User: What surface does this 82-residue minibinder cover on its target, the iron(III) dicitrate transport system permease protein FecC from Methanothrix?

Target sequence, possibly a single domain: MVQIDPDVILQSEPSTKNYTEDELAQLRDEIMSRPELQSAKAVEDGRVFVMSGKITSGIRAIVGELYLAKWLHPQRFEDVDPDVVHRELIDKFYGLELEGAYAFPSSSFLDMEIE

Starting binder: MSLNELLKEAAEAFGNQVSEVFEAYASGKISDEQLIEILSASIDIAEMLPDGLARDDSDVDEEYVEEFEELLDEAIEKMRNL

In silico complex, binder last:
């Protein structure tokens, strides 16, 4: 699901496809470069986010909400890393290592940007 | 997006997630043990949202926090009644 707000753009990708971090970064860059969006406040402020449908709905939907909250209010969630939370969820319940990327910017990317 | 809007959206997402977990259980896609583990983890993750968003002197409406906490309590009660 794609949600457009004057201050925030969230692009949701199909839940049936796995992505790499580089692929999600490219999708974000494509949105950031669209001519019709250059005057949008979200693009000017860099509040453009990409999320896999695997965490925007279903039994992992709360992980998607945690990413969004961290992206918009990072100082309220300084001790929370949604990448770690998601990995622990998958490992605990399925005994699997989390593969691929589900959200961009990632938590580590944002930590570097904030500092 | 305001703190109130984030709380409202997160509460809706949590409620829907709990419903989908029980649907997966009812259809045989997850076991009794998985149901409890997924619900417990979902509740633990969901609690982070009001803890962060309604922190300190935030300007959230207490009604949204109470609604989220009611959903959390409801999910805990459903888990205990398994």
């Amino acid at each position: 699901m794609v949600q457009i707000d004057p201050d925030v753009i969230l692009q949701s990708e199909p839940s049936t496809k796995n992505y790499t971090e580089d692929e999600l970064a490219q999708l974000r860059d494509e949105i950031m470069s669209r001519p019709e969006l250059q005057s949008a406040k979200a693009v000017e402020d860099g509040r453009v986010f990409v999320m896999s449908g695997k965490i925007t709905s279903g039994i992992r939907a709360i992980v998607g909400e945690l990413y969004l909250a961290k992206w918009l209010h990072p100082q309220r969630f300084e001790d929370v890393d949604p990448d770690v939370v998601h990995r622990e969820l998958i490992d605990k319940f399925y005994g699997l290592e989390l593969e691929g990327a589900y959200a961009f910017p990632s938590s580590s990317f944002l930590d570097m940007e904030i500092e | 997006m305001s703190l109130n809007e984030l709380l409202k959206e997160a509460a809706e997402a949590f409620g829907n997630q709990v419903s989908e977990v029980f649907e997966a259980y009812a259809s045989g896609k997850i076991s009794d043990e998985q149901l409890i583990e997924i619900l417990s983890a979902s509740i633990d993750i969901a609690e982070m949202l009001p803890d962060g968003l309604a922190r300190d002197d935030s300007d959230v409406d207490e009604e949204y926090v109470e609604e989220f906490e009611e959903l959390l309590d409801e999910a805990i009660e459903k888990m205990r009644n398994l």

Advisor: It covers a largely helical, hydrophobic patch formed by the target's I62, L66, L72, F77, V85, L89 and F93, alongside a loop at G58 and I59 and the charged E65, R76, E88 and K92. The binder's first helix hydrogen-bonds to the target backbone through Q17, while its second supplies the nonpolar I45, M48, L49 and L53. All structures and outcomes here are computed, not measured. Each mutant carries swaps in the binder and is compared with the baseline, the best design so far.

User: Does L3->D + Q34->W make this a better binder?

Advisor: No, it is predicted to be a far worse one. Binder L3 rests against the target's H73 and R76, while Q34 only grazes the target's F93 and Y94. The mutant cannot be placed reliably. Trading leucine's packing for a short acid may hurt, as may the bulky tryptophan, but the two effects can't be separated.

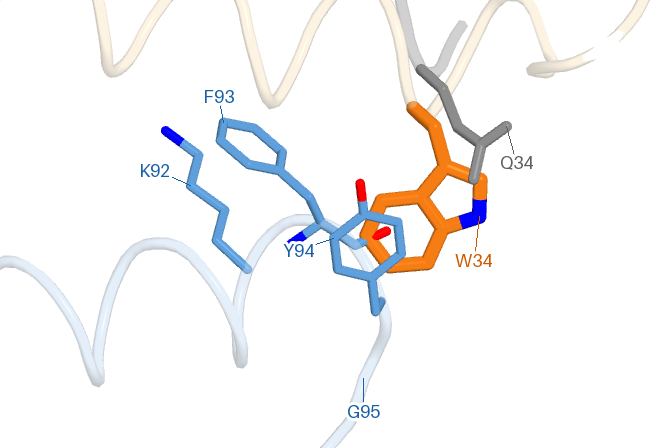
Q34->W is overlaid on the earlier pose near target F93 and Y94, with the old side chain gray, the new one orange and target residues blue. These views use one predicted model apiece and draw its polar contacts as dashes; the text goes by what most predictions agree on, which may be fewer bonds.

User: Should I prioritize E9->A + A46->V when choosing which binders to make?

Advisor: No, deprioritize it; predicted binding falls sharply. Binder E9 lies near the target's like-charged E65, and binder A46 touches target I62. No dependable arrangement emerges for the mutant. Removing a repulsion ought to help, so valine may be crowding a tight spot, though neither swap is isolated.

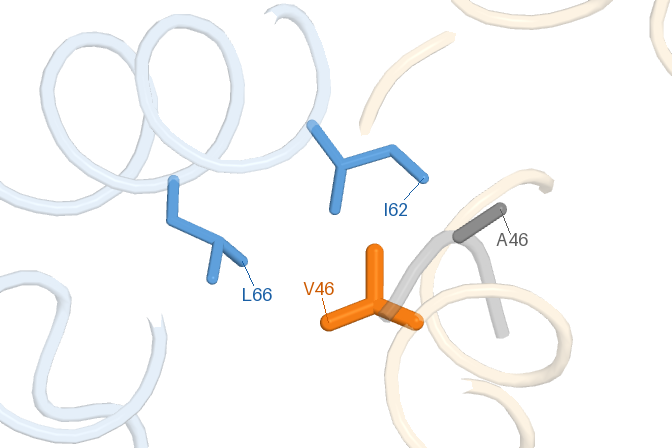
A46->V is shown with target I62 and L66.

User: Verdict on L49->F + L53->M?

Advisor: Strongly detrimental in the prediction. On the binder's second helix, L49 nestles among target I62, E65 and L66, and L53 meets target F77 and R76. The mutant's position is uncertain. Both replacements are nonpolar, which suggests that shape matters as well as hydrophobicity at one or both sites.

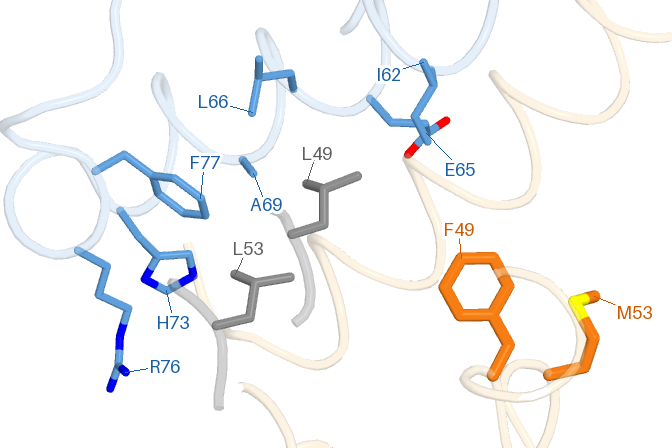
L49->F + L53->M is overlaid on the earlier pose beside target I62, L66, R76 and F77.

User: Can I order E20->Q + I38->M without worrying about losing binding?

Advisor: Yes, binding is expected to improve, and this mutant becomes the baseline. Binder residue 20, in the first helix, moves its contact from target G58 to I59, while residue 38, in the second, stays against target F93. Binder Q17 also gains packing with F93, and binder A13 shifts from target E65 to I62. A neutral amide and a flexible methionine may suit this nonpolar area better, but neither earns the credit alone.

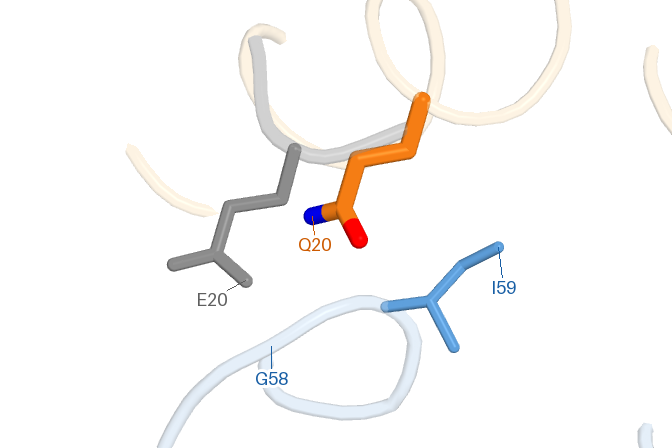
E20->Q is shown with target G58 and I59.

User: Does S42->A + L53->R improve binding, or is it a liability?

Advisor: It's a major predicted liability. Binder S42 only brushes target F93, whereas binder L53 lies against the ring of target F77. The mutant has no trustworthy placement. Putting a charge at that hydrophobic contact is a plausible cause, though the alanine may contribute.

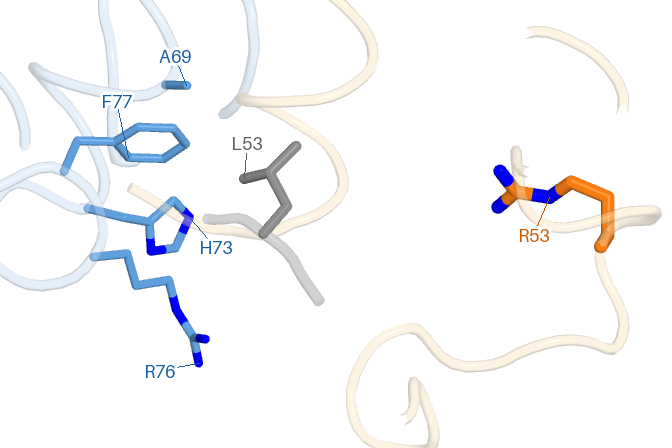
L53->R is overlaid on the earlier pose near target H73, R76 and F77.

User: What consequence does L6->I + I45->E have for binding?

Advisor: Modelled binding becomes much weaker. Binder L6 contacts target L72, and binder I45 sits among target I62, V85 and L89. The new contacts are too uncertain to describe. Burying glutamate among nonpolar residues is probably costly, and isoleucine's branching at position 6 could add to the harm.

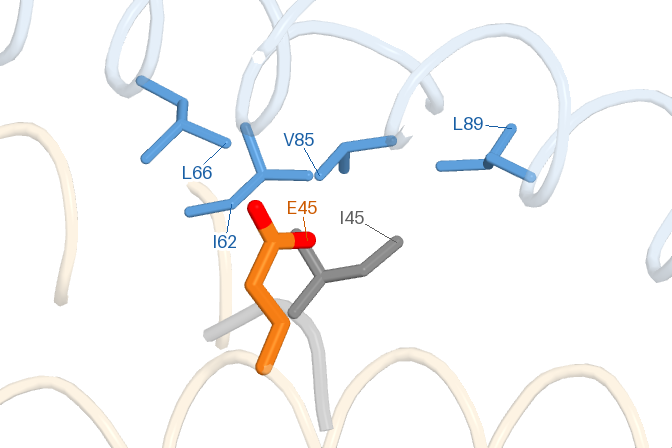
I45->E is overlaid on the earlier pose among target I62, L66, V85 and L89.

User: Does E9->Y + F14->L make this a better binder?

Advisor: No, the prediction is a much worse one. In the binder's first helix, tyrosine removes the like-charge pairing with target E65 but hardly reaches it, and residue 14 skims target I62 before and after. Binder A13, Q17 and Q20 lose their packing on target I62, F93 and I59, respectively. Perhaps F14 supports the binder's own fold, but these contacts don't establish that.

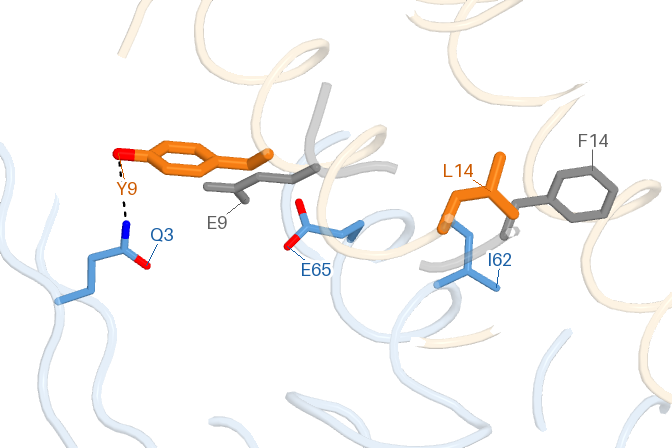
E9->Y + F14->L is shown with target Q3, I62 and E65.

User: Should I prioritize Q17->N + E37->L?

Advisor: No particular reason; predicted binding is about the same, so the baseline stays. Binder Q17 hydrogen-bonds to the backbone of target I59, and asparagine adds bonds to the backbone of target A61 and I62. Meanwhile, leucine gives up binder E37's salt bridge with target K92. A gain and a loss may cancel, or both may matter little.

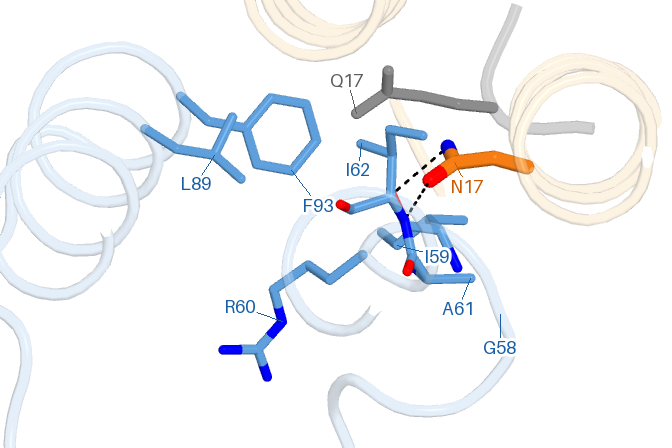
Q17->N is shown with target I59, A61, I62 and F93.

User: Verdict on A46->W + R55->D?

Advisor: Highly detrimental, as computed. Tryptophan presses on target I62, which binder A46 scarcely reaches, and the binder shifts. In the binder's loop, R55 packs against target R76 and hydrogen-bonds to its backbone, whereas aspartate keeps no stable contact despite its complementary charge. Crowding, loss of that anchor, or both could be responsible.

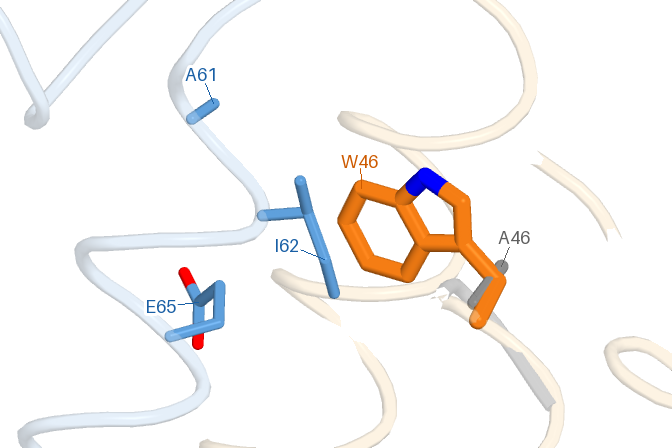
A46->W is shown with target A61, I62 and E65.

User: Can I order E9->S without worrying about losing binding?

Advisor: Yes, binding is expected to hold steady, though the swap isn't carried forward. Serine replaces the like-charge pairing with a hydrogen bond to target E65. That looks attractive, but the original repulsion may be mild, or water may compete for the new bond.

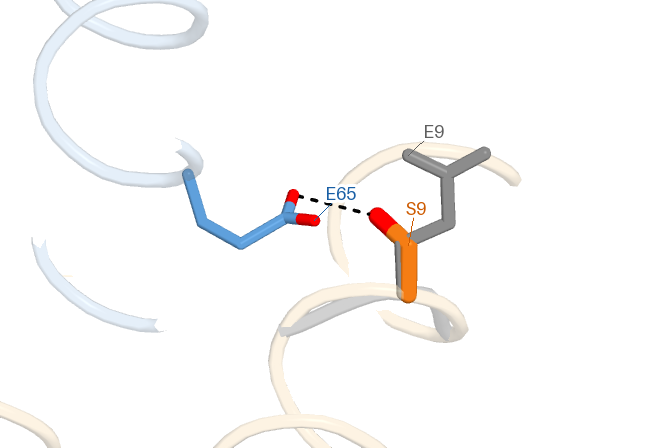
E9->S is shown with target E65.

User: Does D44->R improve binding, or is it a liability?

Advisor: It improves predicted binding and joins the baseline. D44, on the binder's second helix, has no lasting contact with the target, while arginine forms a salt bridge with target E88. The longer, positive side chain seems to recruit a new partner while leaving the other contacts intact.

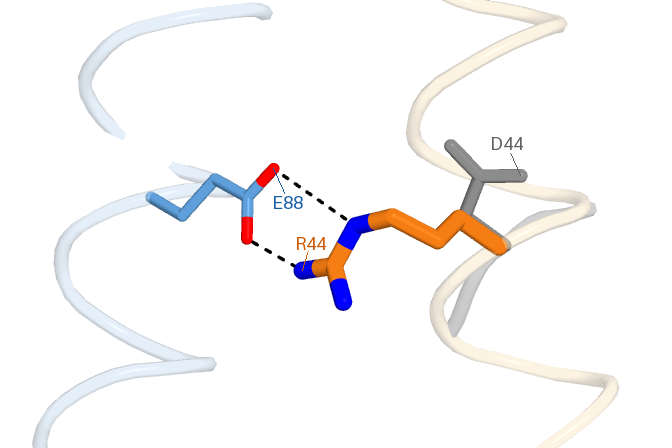
D44->R is shown with target E88.

User: What consequence does V21->M have for binding?

Advisor: Predicted binding becomes weaker. V21, on the binder's first helix, leans on target F93, but methionine meets target I59 instead. Binder Q17 also loses F93, and binder A13 trades target A61 and I62 for E65. The longer side chain probably nudges this helix out of its close fit.

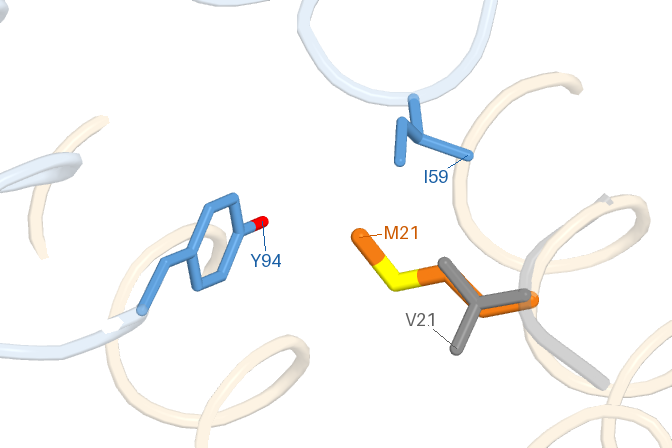
V21->M is shown near target I59 and Y94, with the old binder overlaid on the new pose.

User: Does Q17->S make this a better binder?

Advisor: No, a worse one in the prediction. Serine hydrogen-bonds to the backbone of target G58, A61 and I62 as well as I59. However, binder residues 17 and 21 lose their packing on target F93, and binder E37 loses its salt bridge with target K92. The neutral asparagine mutant shows similar changes, so contacts don't fully explain the drop; an amide may simply fill the site better.

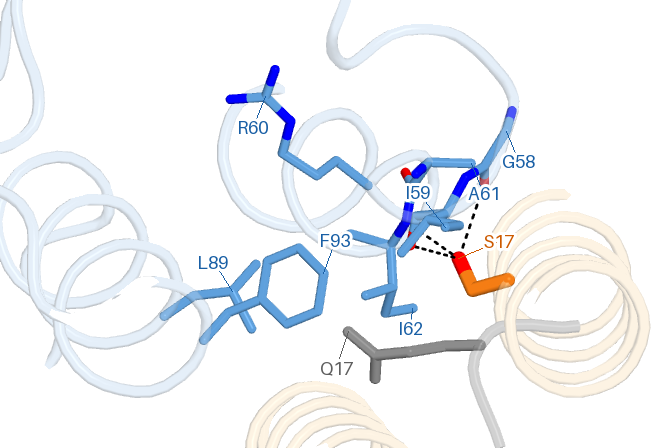
Q17->S is shown with target G58, I59, A61, I62 and F93.

User: Should I prioritize M48->R?

Advisor: No particular reason; computed binding is essentially unchanged, and the baseline keeps methionine. Binder M48 touches target L66, V80 and V85, while arginine retains only V80. This second-helix site may be open enough for arginine's hydrocarbon stem to pack while its charge stays in water.

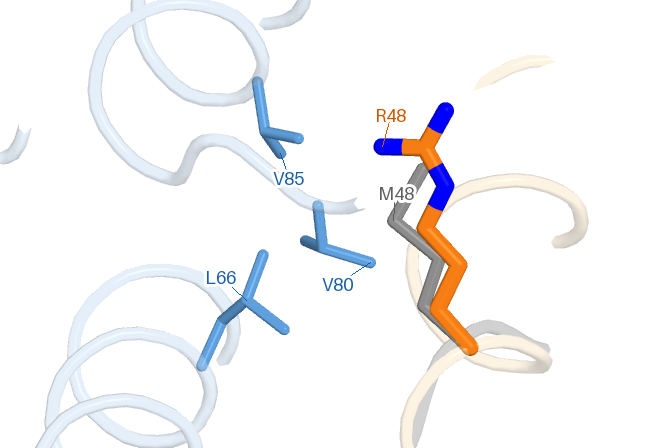
M48->R is shown with target L66, V80 and V85.

User: Verdict on V21->M + R55->K?

Advisor: Detrimental to predicted binding. Binder residue 21 again leaves target F93 for I59. Lysine at binder position 55 has a backbone hydrogen bond to target R76 but lacks arginine's packing. V21->M is harmful alone and could account for the result, so lysine's own effect is unclear.

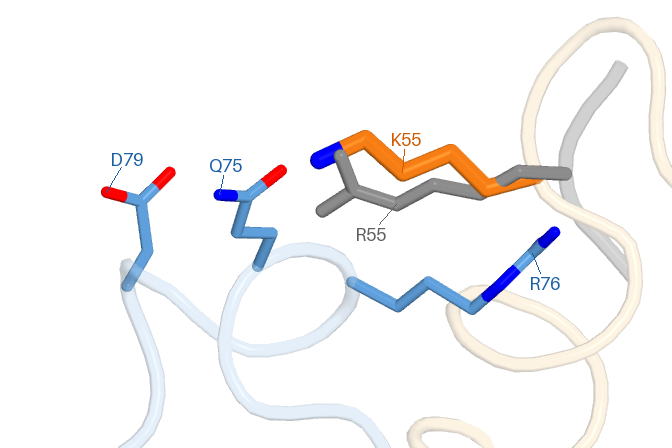
R55->K is shown with target Q75, R76 and D79.

User: Can I order A41->I + G52->L without worrying about losing binding?

Advisor: No, binding is expected to drop steeply. In the binder's second helix, A41 sits against target K92, and G52 lightly touches target R76 and F77. The mutant docks differently, with neither new side chain holding a steady contact. Extra bulk may keep the helix from seating as before.

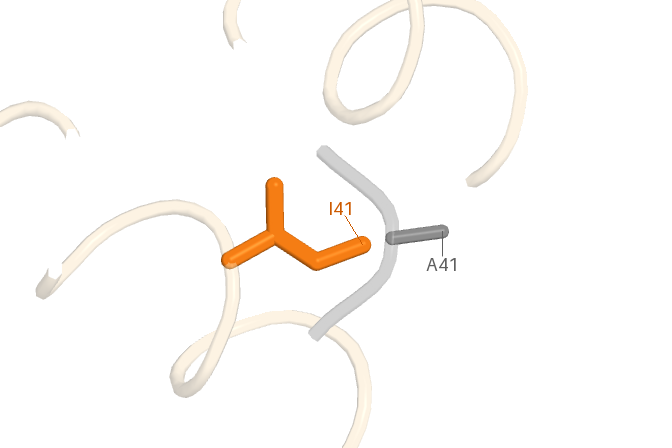
A41->I is shown with the old binder overlaid on the new pose and no target residue near enough to draw.

User: Does G52->L alone improve binding, or is it a liability?

Advisor: It's a predicted liability. Leucine gains packing on target F77 and a backbone hydrogen bond to target R76, but binder M48, L49 and R55 lose their packing on target V85, L66 and R76, respectively. The local gain seems to come at the neighbors' expense. The drop is smaller than with A41->I included, suggesting that isoleucine adds harm in that pair.

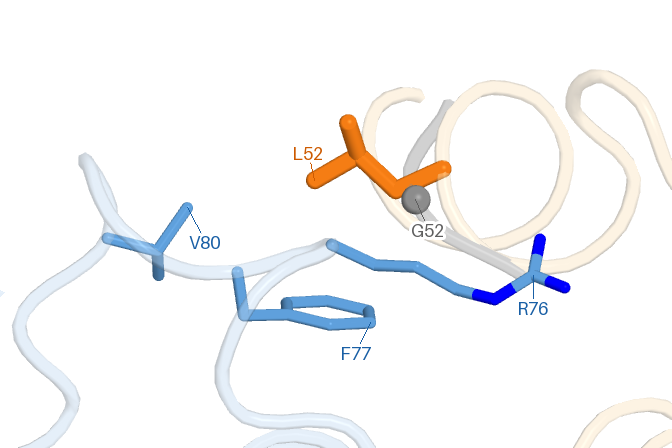
G52->L is shown with target R76, F77 and V80.

User: Which design comes out best overall?

Advisor: The one carrying E20->Q + I38->M + D44->R. Its interface is confidently modelled, and it is predicted to bind better than the start.

Final binder: MSLNELLKEAAEAFGNQVSQVFEAYASGKISDEQLIEMLSASIRIAEMLPDGLARDDSDVDEEYVEEFEELLDEAIEKMRNL

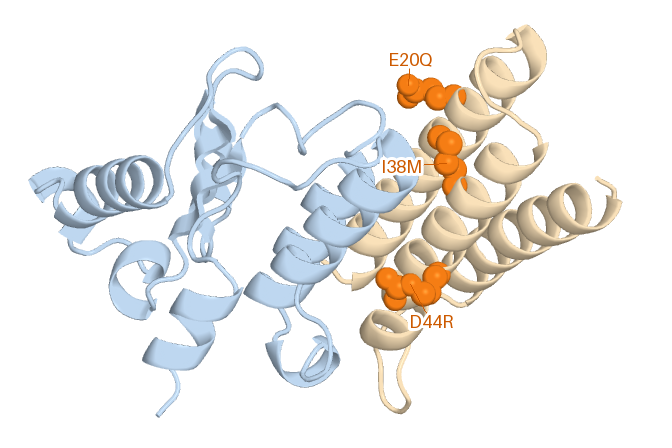
The whole final complex shows the target in pale blue and the binder in pale orange, with side chains that differ from the start as orange spheres.

User: What does this target want from a binder?

Advisor: The predictions favor a closely fitted hydrophobic center: binder I45 against target I62, V85 and L89, binder L49 against target I62 and L66, and binder L53 against target F77. Binder V21 and M38 cover target F93, while binder L3 and L6 cover target H73 and L72.

Around that center, they favor an amide at binder position 17 for the target's loop backbone, glutamine at 20 together with methionine at 38, and arginine at 55 beside target R76. The clearest single gain is arginine at binder position 44, facing target E88. Binder position 9 tolerates serine, and 48 tolerates arginine.

They disfavor methionine at binder position 21, serine at 17 and leucine at 52. Charges at 3, 45 or 53, an acid at 55 and extra bulk at 41, 46 or 49 also look risky, although that evidence comes from paired swaps. Overall, the predictions favor adding a complementary contact at the edge while preserving the central packing.